# Designing a minibinder against a Bacillota type 12 methyltransferase

The site on this type 12 methyltransferase from Bacillota posed a mixed chemical problem. Its strand backbones offered hydrogen bonds, its aromatic and aliphatic side chains offered surface to bury, and charged residues lay among them. All structures here are models, and every gain, loss or tie in binding was computed rather than measured.

Target sequence: MDFIEADARTFDSEKRFSMIYLTGNAFQAFLSDEDQRALLETVYKHLESNGMFIFETRNPLGNDLSNQEESIWGNFIDKDGIKVKVTGTQSYDSSNQIMHWVTFRDWGSEKTTSRIACRFTDNDTLQRLLTSRGFFFENQYSNWDKTPFTPLSPSIISVCRKKHGA

Starting binder, 85 residues: MKKMTKKELKESAKFVVLANTNSKKTDFKELLIINFFGDKAIALAIDVNTKDKEERKKLYKILKKIIKVSYKGNSGDVIELDEDD

Folding the sequences together gives this model.
């Protein structure tokens, strides 16, 4: 088992893969058209003929994108048995389709802040973007149990293949 | 905000293993897993013998760990996961 740490936009290898899997909504971390195209170019290059590309994104039509002031998002117990209170904010830039989350984790004795930006690309745009690069959509699902995708599904699970030359 | 459940984590890992196993091109499949962490993408290349039950089990365990880390570290989601067996 090999491990390579690299930026997926610029990753380059002589290997070609039968499957490329992009974990946990990671596509949404690519915030610009240029970054999304660079990712897809890297994926396309490294797939073997008729290779499979699998990824999940959040559907803007199936999620609450409204601005949210700080509120309680939950809690968890850490490895040392300490209860951690989780609060956060949500701010959506509709012109660029970019969600900004700020998460606060509070141990009582200390508090940490994390910031995440995610682009919520709509399905019509995903379809055009991938097909223009040379993929085709074999299936889309709303859930990993293969529940069919519908326009208001909160998640879009896309199973794509590298289009074979006609 | 949608929460990732332990069931959904297991189903995603199972989906990927089954999709990999059901391809009939060769007995061995080269799989690239891209995990995004902050502004870095980490690539993990795995050779899998799709006819070997123990290699499929190993792939499933690896995928569960990677997916869990991906959702936990770089997501706006609050993930509530029990410890794995």
């Amino acid at each position: 088992m090999d491990f390579i740490e690299a930026d997926a936009r610029t990753f380059d290898s002589e290997k070609r893969f039968s499957m490329i899997y992009l974990t946990g909504n990671a596509f949404q971390a690519f915030l610009s058209d240029e970054d999304q195209r660079a990712l897809l170019e890297t994926v396309y290059k490294h797939l073997e003929s008729n290779g499979m590309f699998i990824f999940e994104t959040r559907n803007p039509l199936g999620n609450d994108l409204s601005n949210q002031e700080e509120s309680i998002w939950g809690n968890f117990i850490d490895k040392d048995g300490i209860k951690v209170k989780v609060t956060g904010t949500q701010s959506y830039d509709s012109s660029n389709q970019i969600m900004h989350w700020v998460t606060f984790r509070d141990w009582g004795s200390e508090k940490t802040t994390s910031r995440i930006a995610c682009r919520f690309t709509d399905n019509d745009t995903l379809q055009r973007l991938l097909t223009s690069r040379g993929f085709f959509f074999e299936n889309q699902y709303s859930n990993w149990d293969k529940t069919p995708f519908t326009p208001l599904s909160p998640s879009i699970i896309s199973v794509c293949r590298k289009k074979h030359g006609a | 905000m949608k929460k990732m459940t332990k069931k959904e984590l297991k189903e995603s890992a199972k989906f990927v293993v089954l999709a990999n196993t059901n391809s009939k091109k060769t007995d061995f499949k080269e799989l690239l897993i891209i995990n995004f962490f902050g502004d870095k993408a980490i690539a993990l290349a795995i050779d899998v013998n799709t006819k070997d039950k123990e290699e499929r089990k190993k792939l499933y365990k690896i995928l569960k760990k990677i997916i869990k880390v991906s959702y936990k570290g770089n997501s706006g989601d609050v993930i509530e996961l029990d410890e794995d067996d």

The binder's first strand paired with the target backbone from Ser18 to Thr23, and its second with target Asp2, Ile4 and Ala6. Its first helix lay against target Met19, Tyr21 and Trp144, and its second against target Met1 and Tyr21 to Gly24. This design served as the current lead at the outset.

## D77F

Binder Asp77, in a loop, had no persistent target contact. With phenylalanine there, the design was far less likely to bind, by the model. No reliable pose emerged, so contacts could not explain the loss, though exchanging an exposed charge for a nonpolar ring may have been costly.

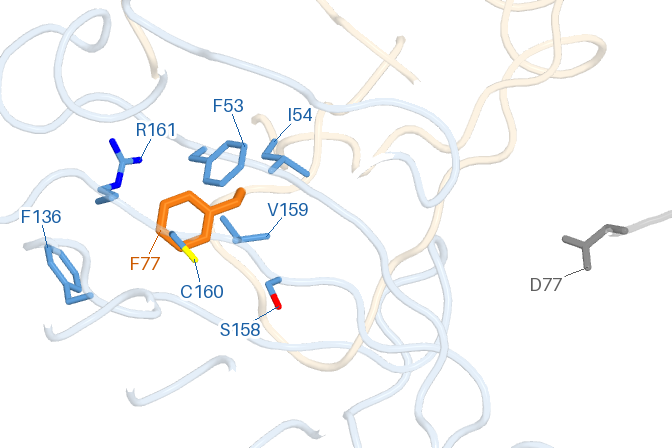
D77F overlaid on the earlier pose near target Phe53, Ile54 and Val159, with the old side chain gray, the new one orange and target residues blue. Only one of the repeated predictions is pictured each time, with dashes for its possible hydrogen bonds; the description keeps to bonds found in a majority of the models.

## K29N

Lys29, in the binder's first strand, only grazed target Ser18. Changing it to asparagine was expected to reduce affinity sharply, and the complex could not be placed with confidence. Asparagine favors strands poorly, so it may have unsettled the segment that paired with the target.

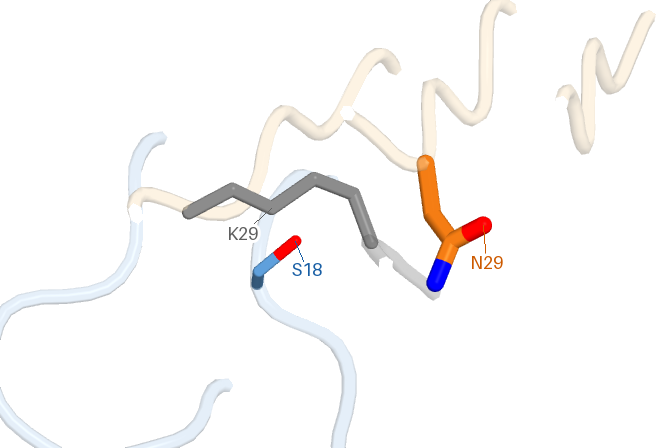
K29N overlaid on the earlier pose, beside target Ser18.

## N20F

Asn20, on the binder's first helix, rested against target Met19. The modelled interface improved with phenylalanine, and this design became the current lead. The partner was still Met19, but an aromatic ring probably suited its nonpolar side chain better than a polar amide had.

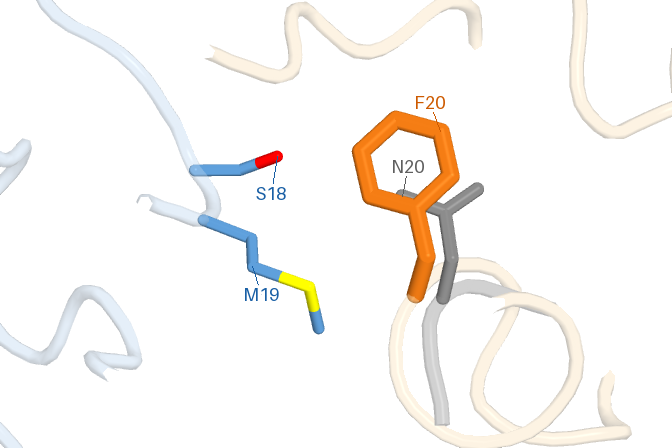
N20F with target Ser18 and Met19.

## K58E/L63F

Both mutations lay in the binder's second helix, where Lys58 brushed target Met1 and Leu63 packed against target Tyr21. The pair underperformed the current lead in silico. Glu58 made no lasting contact, Phe63 still met Tyr21, and binder Ser70 lost its hydrogen bond to the backbone of target Thr23, although contacts appeared elsewhere. Either the charge reversal or the added bulk could have been responsible.

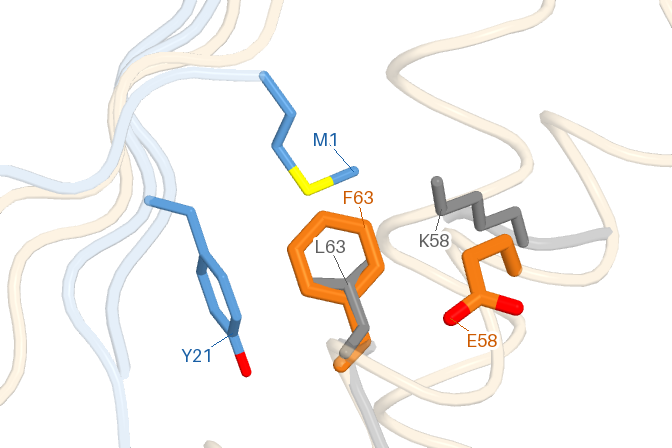
K58E/L63F with target Met1 and Tyr21.

## S23V

Binder Ser23, in the loop after the first helix, had no regular partner on the target. Valine was expected to enhance affinity, and the current lead now carried N20F/S23V. Val23 packed against target Ser18 and Met52, while its backbone hydrogen-bonded to target Arg161. Neighboring binder Lys24 gained a hydrogen bond to target Ser18 and a salt bridge to target Glu48. A small nonpolar side chain seemingly anchored this loop.

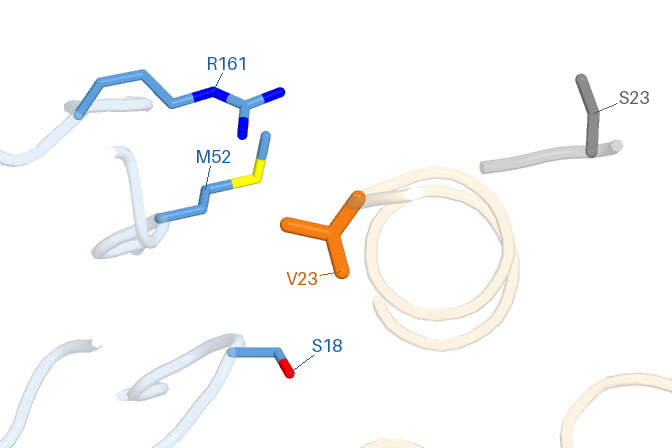
S23V with target Ser18, Met52 and Arg161, the old binder overlaid on the new pose.

## S12E/D39L

Ser12, on the binder's first helix, lay against target Trp144, while binder Asp39, in the loop between the strands, had no steady contact. This design was expected to be a much weaker binder, and it yielded no trustworthy pose. Glutamate may have been too large and charged beside the tryptophan, or leucine may have disturbed the turn; the effects could not be separated.

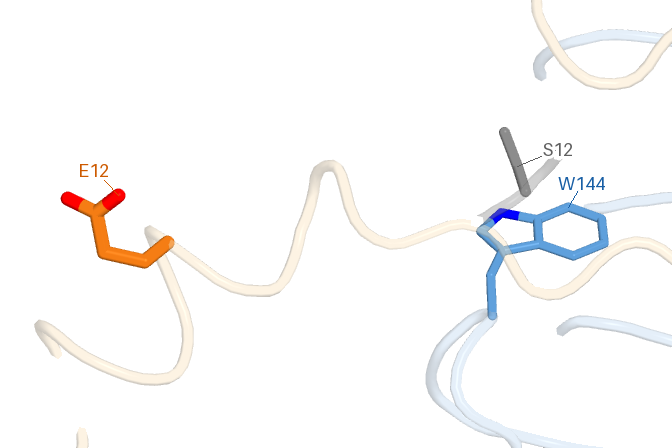
S12E overlaid on the earlier pose, next to target Trp144.

## F20W

Binder Phe20, which covered target Met19, became tryptophan. The modelled interface deteriorated markedly. Trp20 still reached Met19, while binder Lys24 lost its hydrogen bond to target Ser18 and the backbone of binder Glu30 regained one. Given the earlier gain from phenylalanine, the position probably had room for a single ring but not the larger indole.

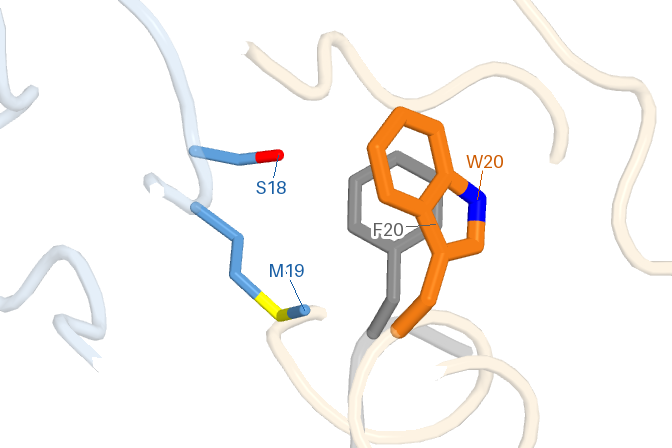
F20W with target Ser18 and Met19.

## D39E/S70L

Binder Asp39 lacked a stable target contact, whereas Ser70, on the second helix, packed against target Thr23 and hydrogen-bonded to it, backbone included. Together, these mutations were expected to cut affinity severely. Glu39 found no partner, and Leu70 hardly reached Thr23. Replacing a small, snug hydroxyl was a plausible cause, but both designs that altered Asp39 had fared badly, so the turn may also have mattered.

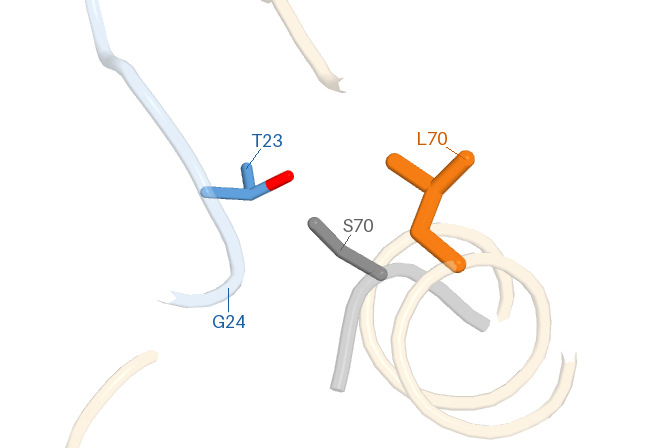
S70L with target Thr23 and Gly24.

## L59V

Leu59, in the binder's second helix, made no sustained contact with the target. The valine design fell far behind the current lead in silico. Val59 likewise had no partner, yet binder Leu32 and Ala43 both lost their packing against target Phe11. Valine is shorter and less suited to helices, so it may have acted through the binder's own fold.

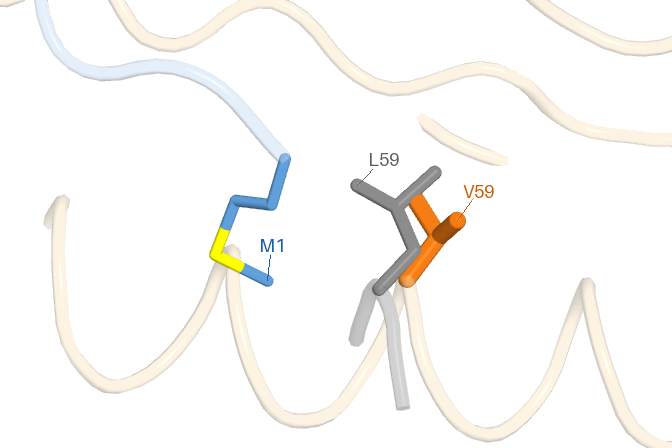
L59V with target Met1.

## L44W

Leu44, on the binder's second strand, skimmed target Ile4. Tryptophan left predicted affinity essentially unchanged, and the current lead stayed in place. Trp44 packed against target Phe3, while binder Ser70 lost its bond to the backbone of target Thr23. The position apparently had space for a large ring but gained little from it.

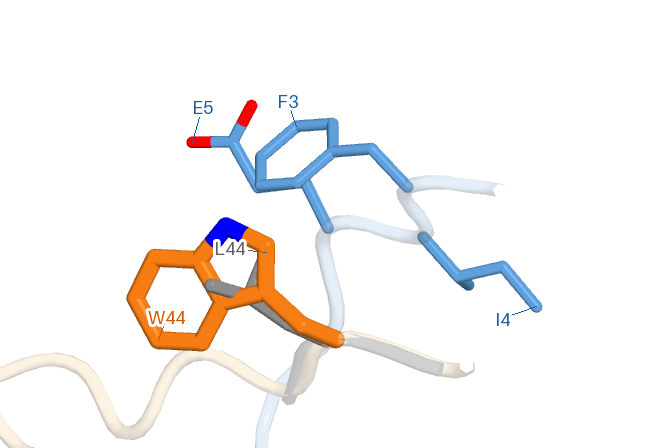
L44W with target Phe3, Ile4 and Glu5.

## L32A/V48I

Leu32, on the binder's first strand, packed against target Phe11, Phe17 and Ile20 and paired with the backbone of Met19 and Tyr21. Binder Val48, on the second strand, had no consistent contact. By the model, this design was less likely to bind. Ala32 kept the backbone pairing and Phe17 but lost Phe11 and Ile20, and Ile48 gained no partner. Underfilling this hydrophobic patch was the likelier cause, although neither mutation was tested alone.

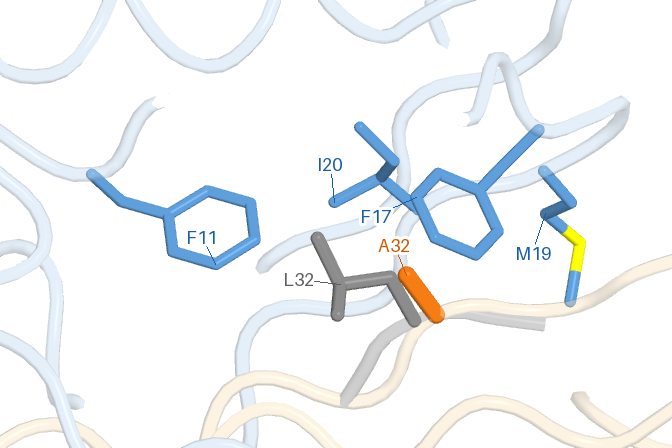
L32A with target Phe11, Phe17, Met19 and Ile20.

## I67W

Ile67, on the binder's second helix, sat against target Tyr21. Tryptophan made the modelled interface deteriorate substantially. Trp67 kept that packing, added a hydrogen bond to Tyr21 and reached target Gly24, but binder Ser70 lost both its packing on target Thr23 and its bond to that residue's backbone. The indole may have wedged the helix away from the target.

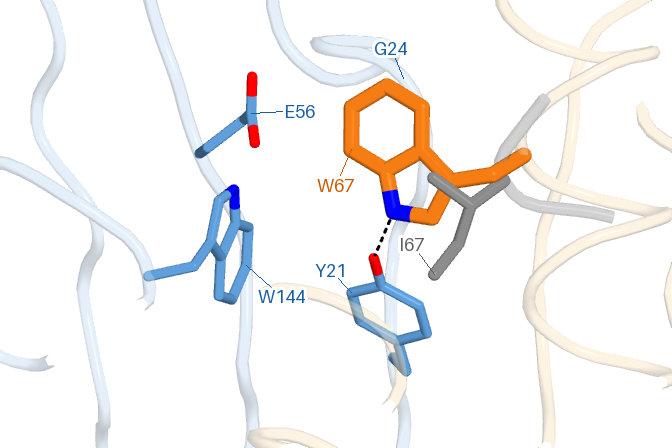
I67W with target Tyr21, Gly24, Glu56 and Trp144.

## F15M

Phe15, on the binder's first helix, nestled among target Ile54, Tyr141, Trp144, Lys146 and Val159. Methionine performed about as well in silico and was not carried forward. Met15 retained Tyr141, Trp144 and Lys146 but lost Ile54 and Val159, suggesting that a flexible nonpolar chain could stand in for the ring.

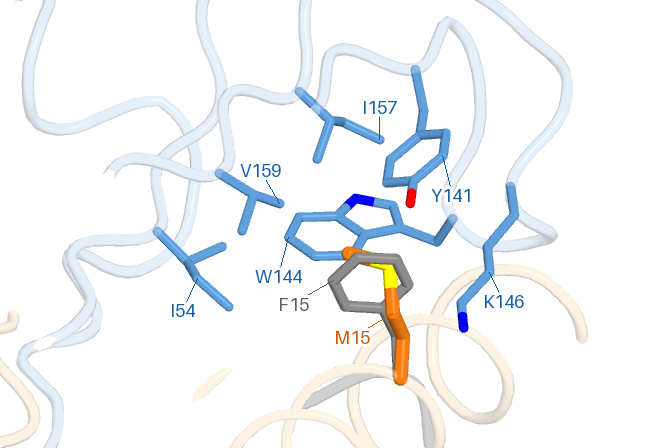
F15M with target Ile54, Tyr141, Trp144, Lys146 and Val159.

## I34V

Ile34, on the binder's first strand, packed against target Ala8 and Leu22 and hydrogen-bonded through its backbone to Tyr21 and Thr23. The valine design was expected to be a weaker binder. Val34 preserved the hydrogen bonds and the Leu22 contact but no longer reached Ala8, so the missing carbon probably left a small gap.

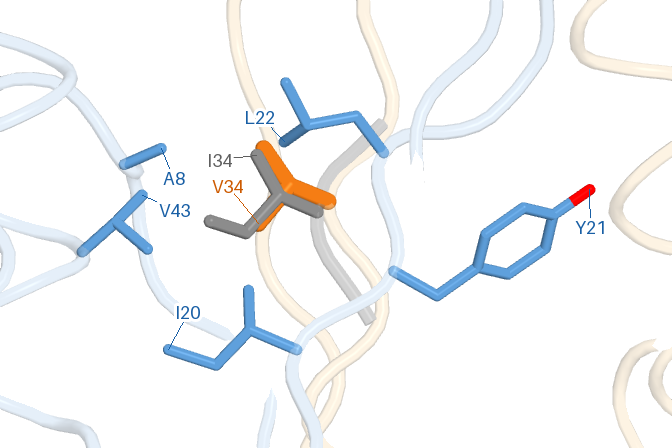
I34V with target Ala8, Ile20, Tyr21 and Leu22.

## I62Y/N74M

Binder Ile62, on the second helix, touched target Met1, and binder Asn74, in the following loop, touched target Ala26. The model rated the design about as likely to bind as the current lead, which was retained. Tyr62 stayed on Met1, while Met74 spread across target Asn25, Ala26, Gln28 and Ala29. The extra surface may have been too exposed to help, or the mutations may have offset each other.

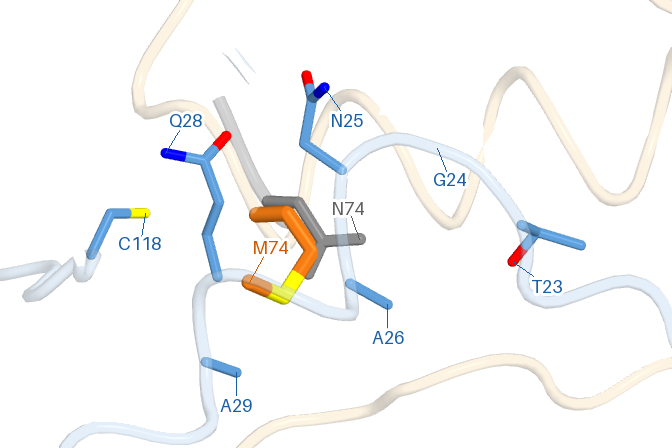
N74M with target Asn25, Ala26, Gln28 and Ala29.

## E30K/A43I

Glu30, on the binder's first strand, packed against target Lys15 and Phe17, formed a salt bridge with Lys15 and paired with the Ser18 backbone. Ala43, on the second strand, touched target Phe11. This design outperformed the current lead in silico and replaced it.

Lys30 gave up Lys15 but kept Phe17 and paired with the backbone of both Ser18 and Met19. Ile43 packed against target Ile4 as well as Phe11 and formed a backbone hydrogen bond with Ile4. Fuller packing and better strand pairing plausibly outweighed the lost salt bridge, though neither mutation could be credited alone.

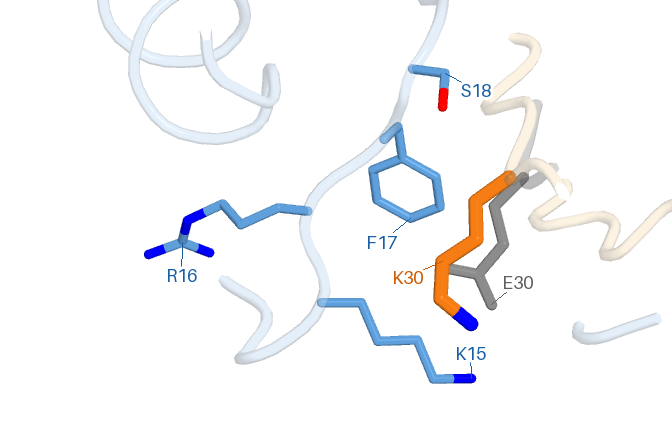
E30K with target Lys15, Arg16, Phe17 and Ser18.

## The final design

The best design overall carried N20F/S23V/E30K/A43I. Its interface was modelled confidently, and it was expected to be a far stronger binder than the starting design.

Final sequence: MKKMTKKELKESAKFVVLAFTNVKKTDFKKLLIINFFGDKAIILAIDVNTKDKEERKKLYKILKKIIKVSYKGNSGDVIELDEDD

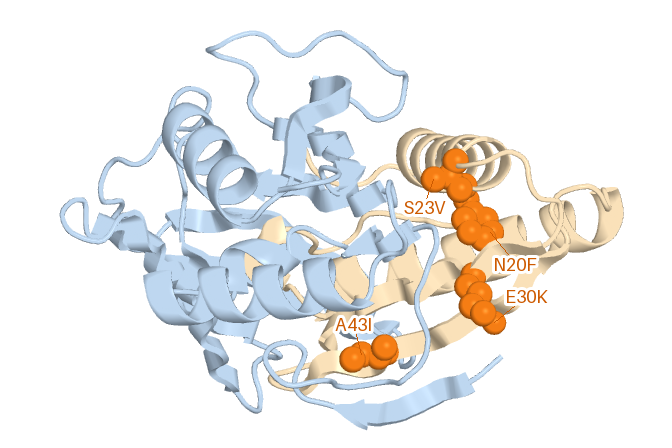
The final complex, with the target pale blue, the binder pale orange and the side chains that differ from the start as orange spheres.

## What this target wants from a binder

The predictions favored backbone pairing by both binder strands, backed by well-fitted nonpolar side chains. Those were Leu32 against target Phe17 and Ile20, Ile34 against Leu22 and, tested only alongside Lys30, Ile43 against Ile4 and Phe11. Beyond the strands, they favored binder Phe20 on target Met19 and Val23 by target Met52. Binder position 15 accepted phenylalanine or methionine beside target Trp144, while the second helix did best with Ile67 on target Tyr21 and, less certainly, a small Ser70 at target Thr23.

The models disfavored tryptophan at binder positions 20 and 67, and shorter side chains at 34, 59 and probably 32. Added bulk at 44, or at 62 and 74 together, brought no predicted benefit. Residues with little target contact were not necessarily free to change: binder Lys29, Leu59 and Asp77 were all costly to replace in silico, and in the final model Asp77 hydrogen-bonded to target Asn25 and formed a salt bridge with target Arg58.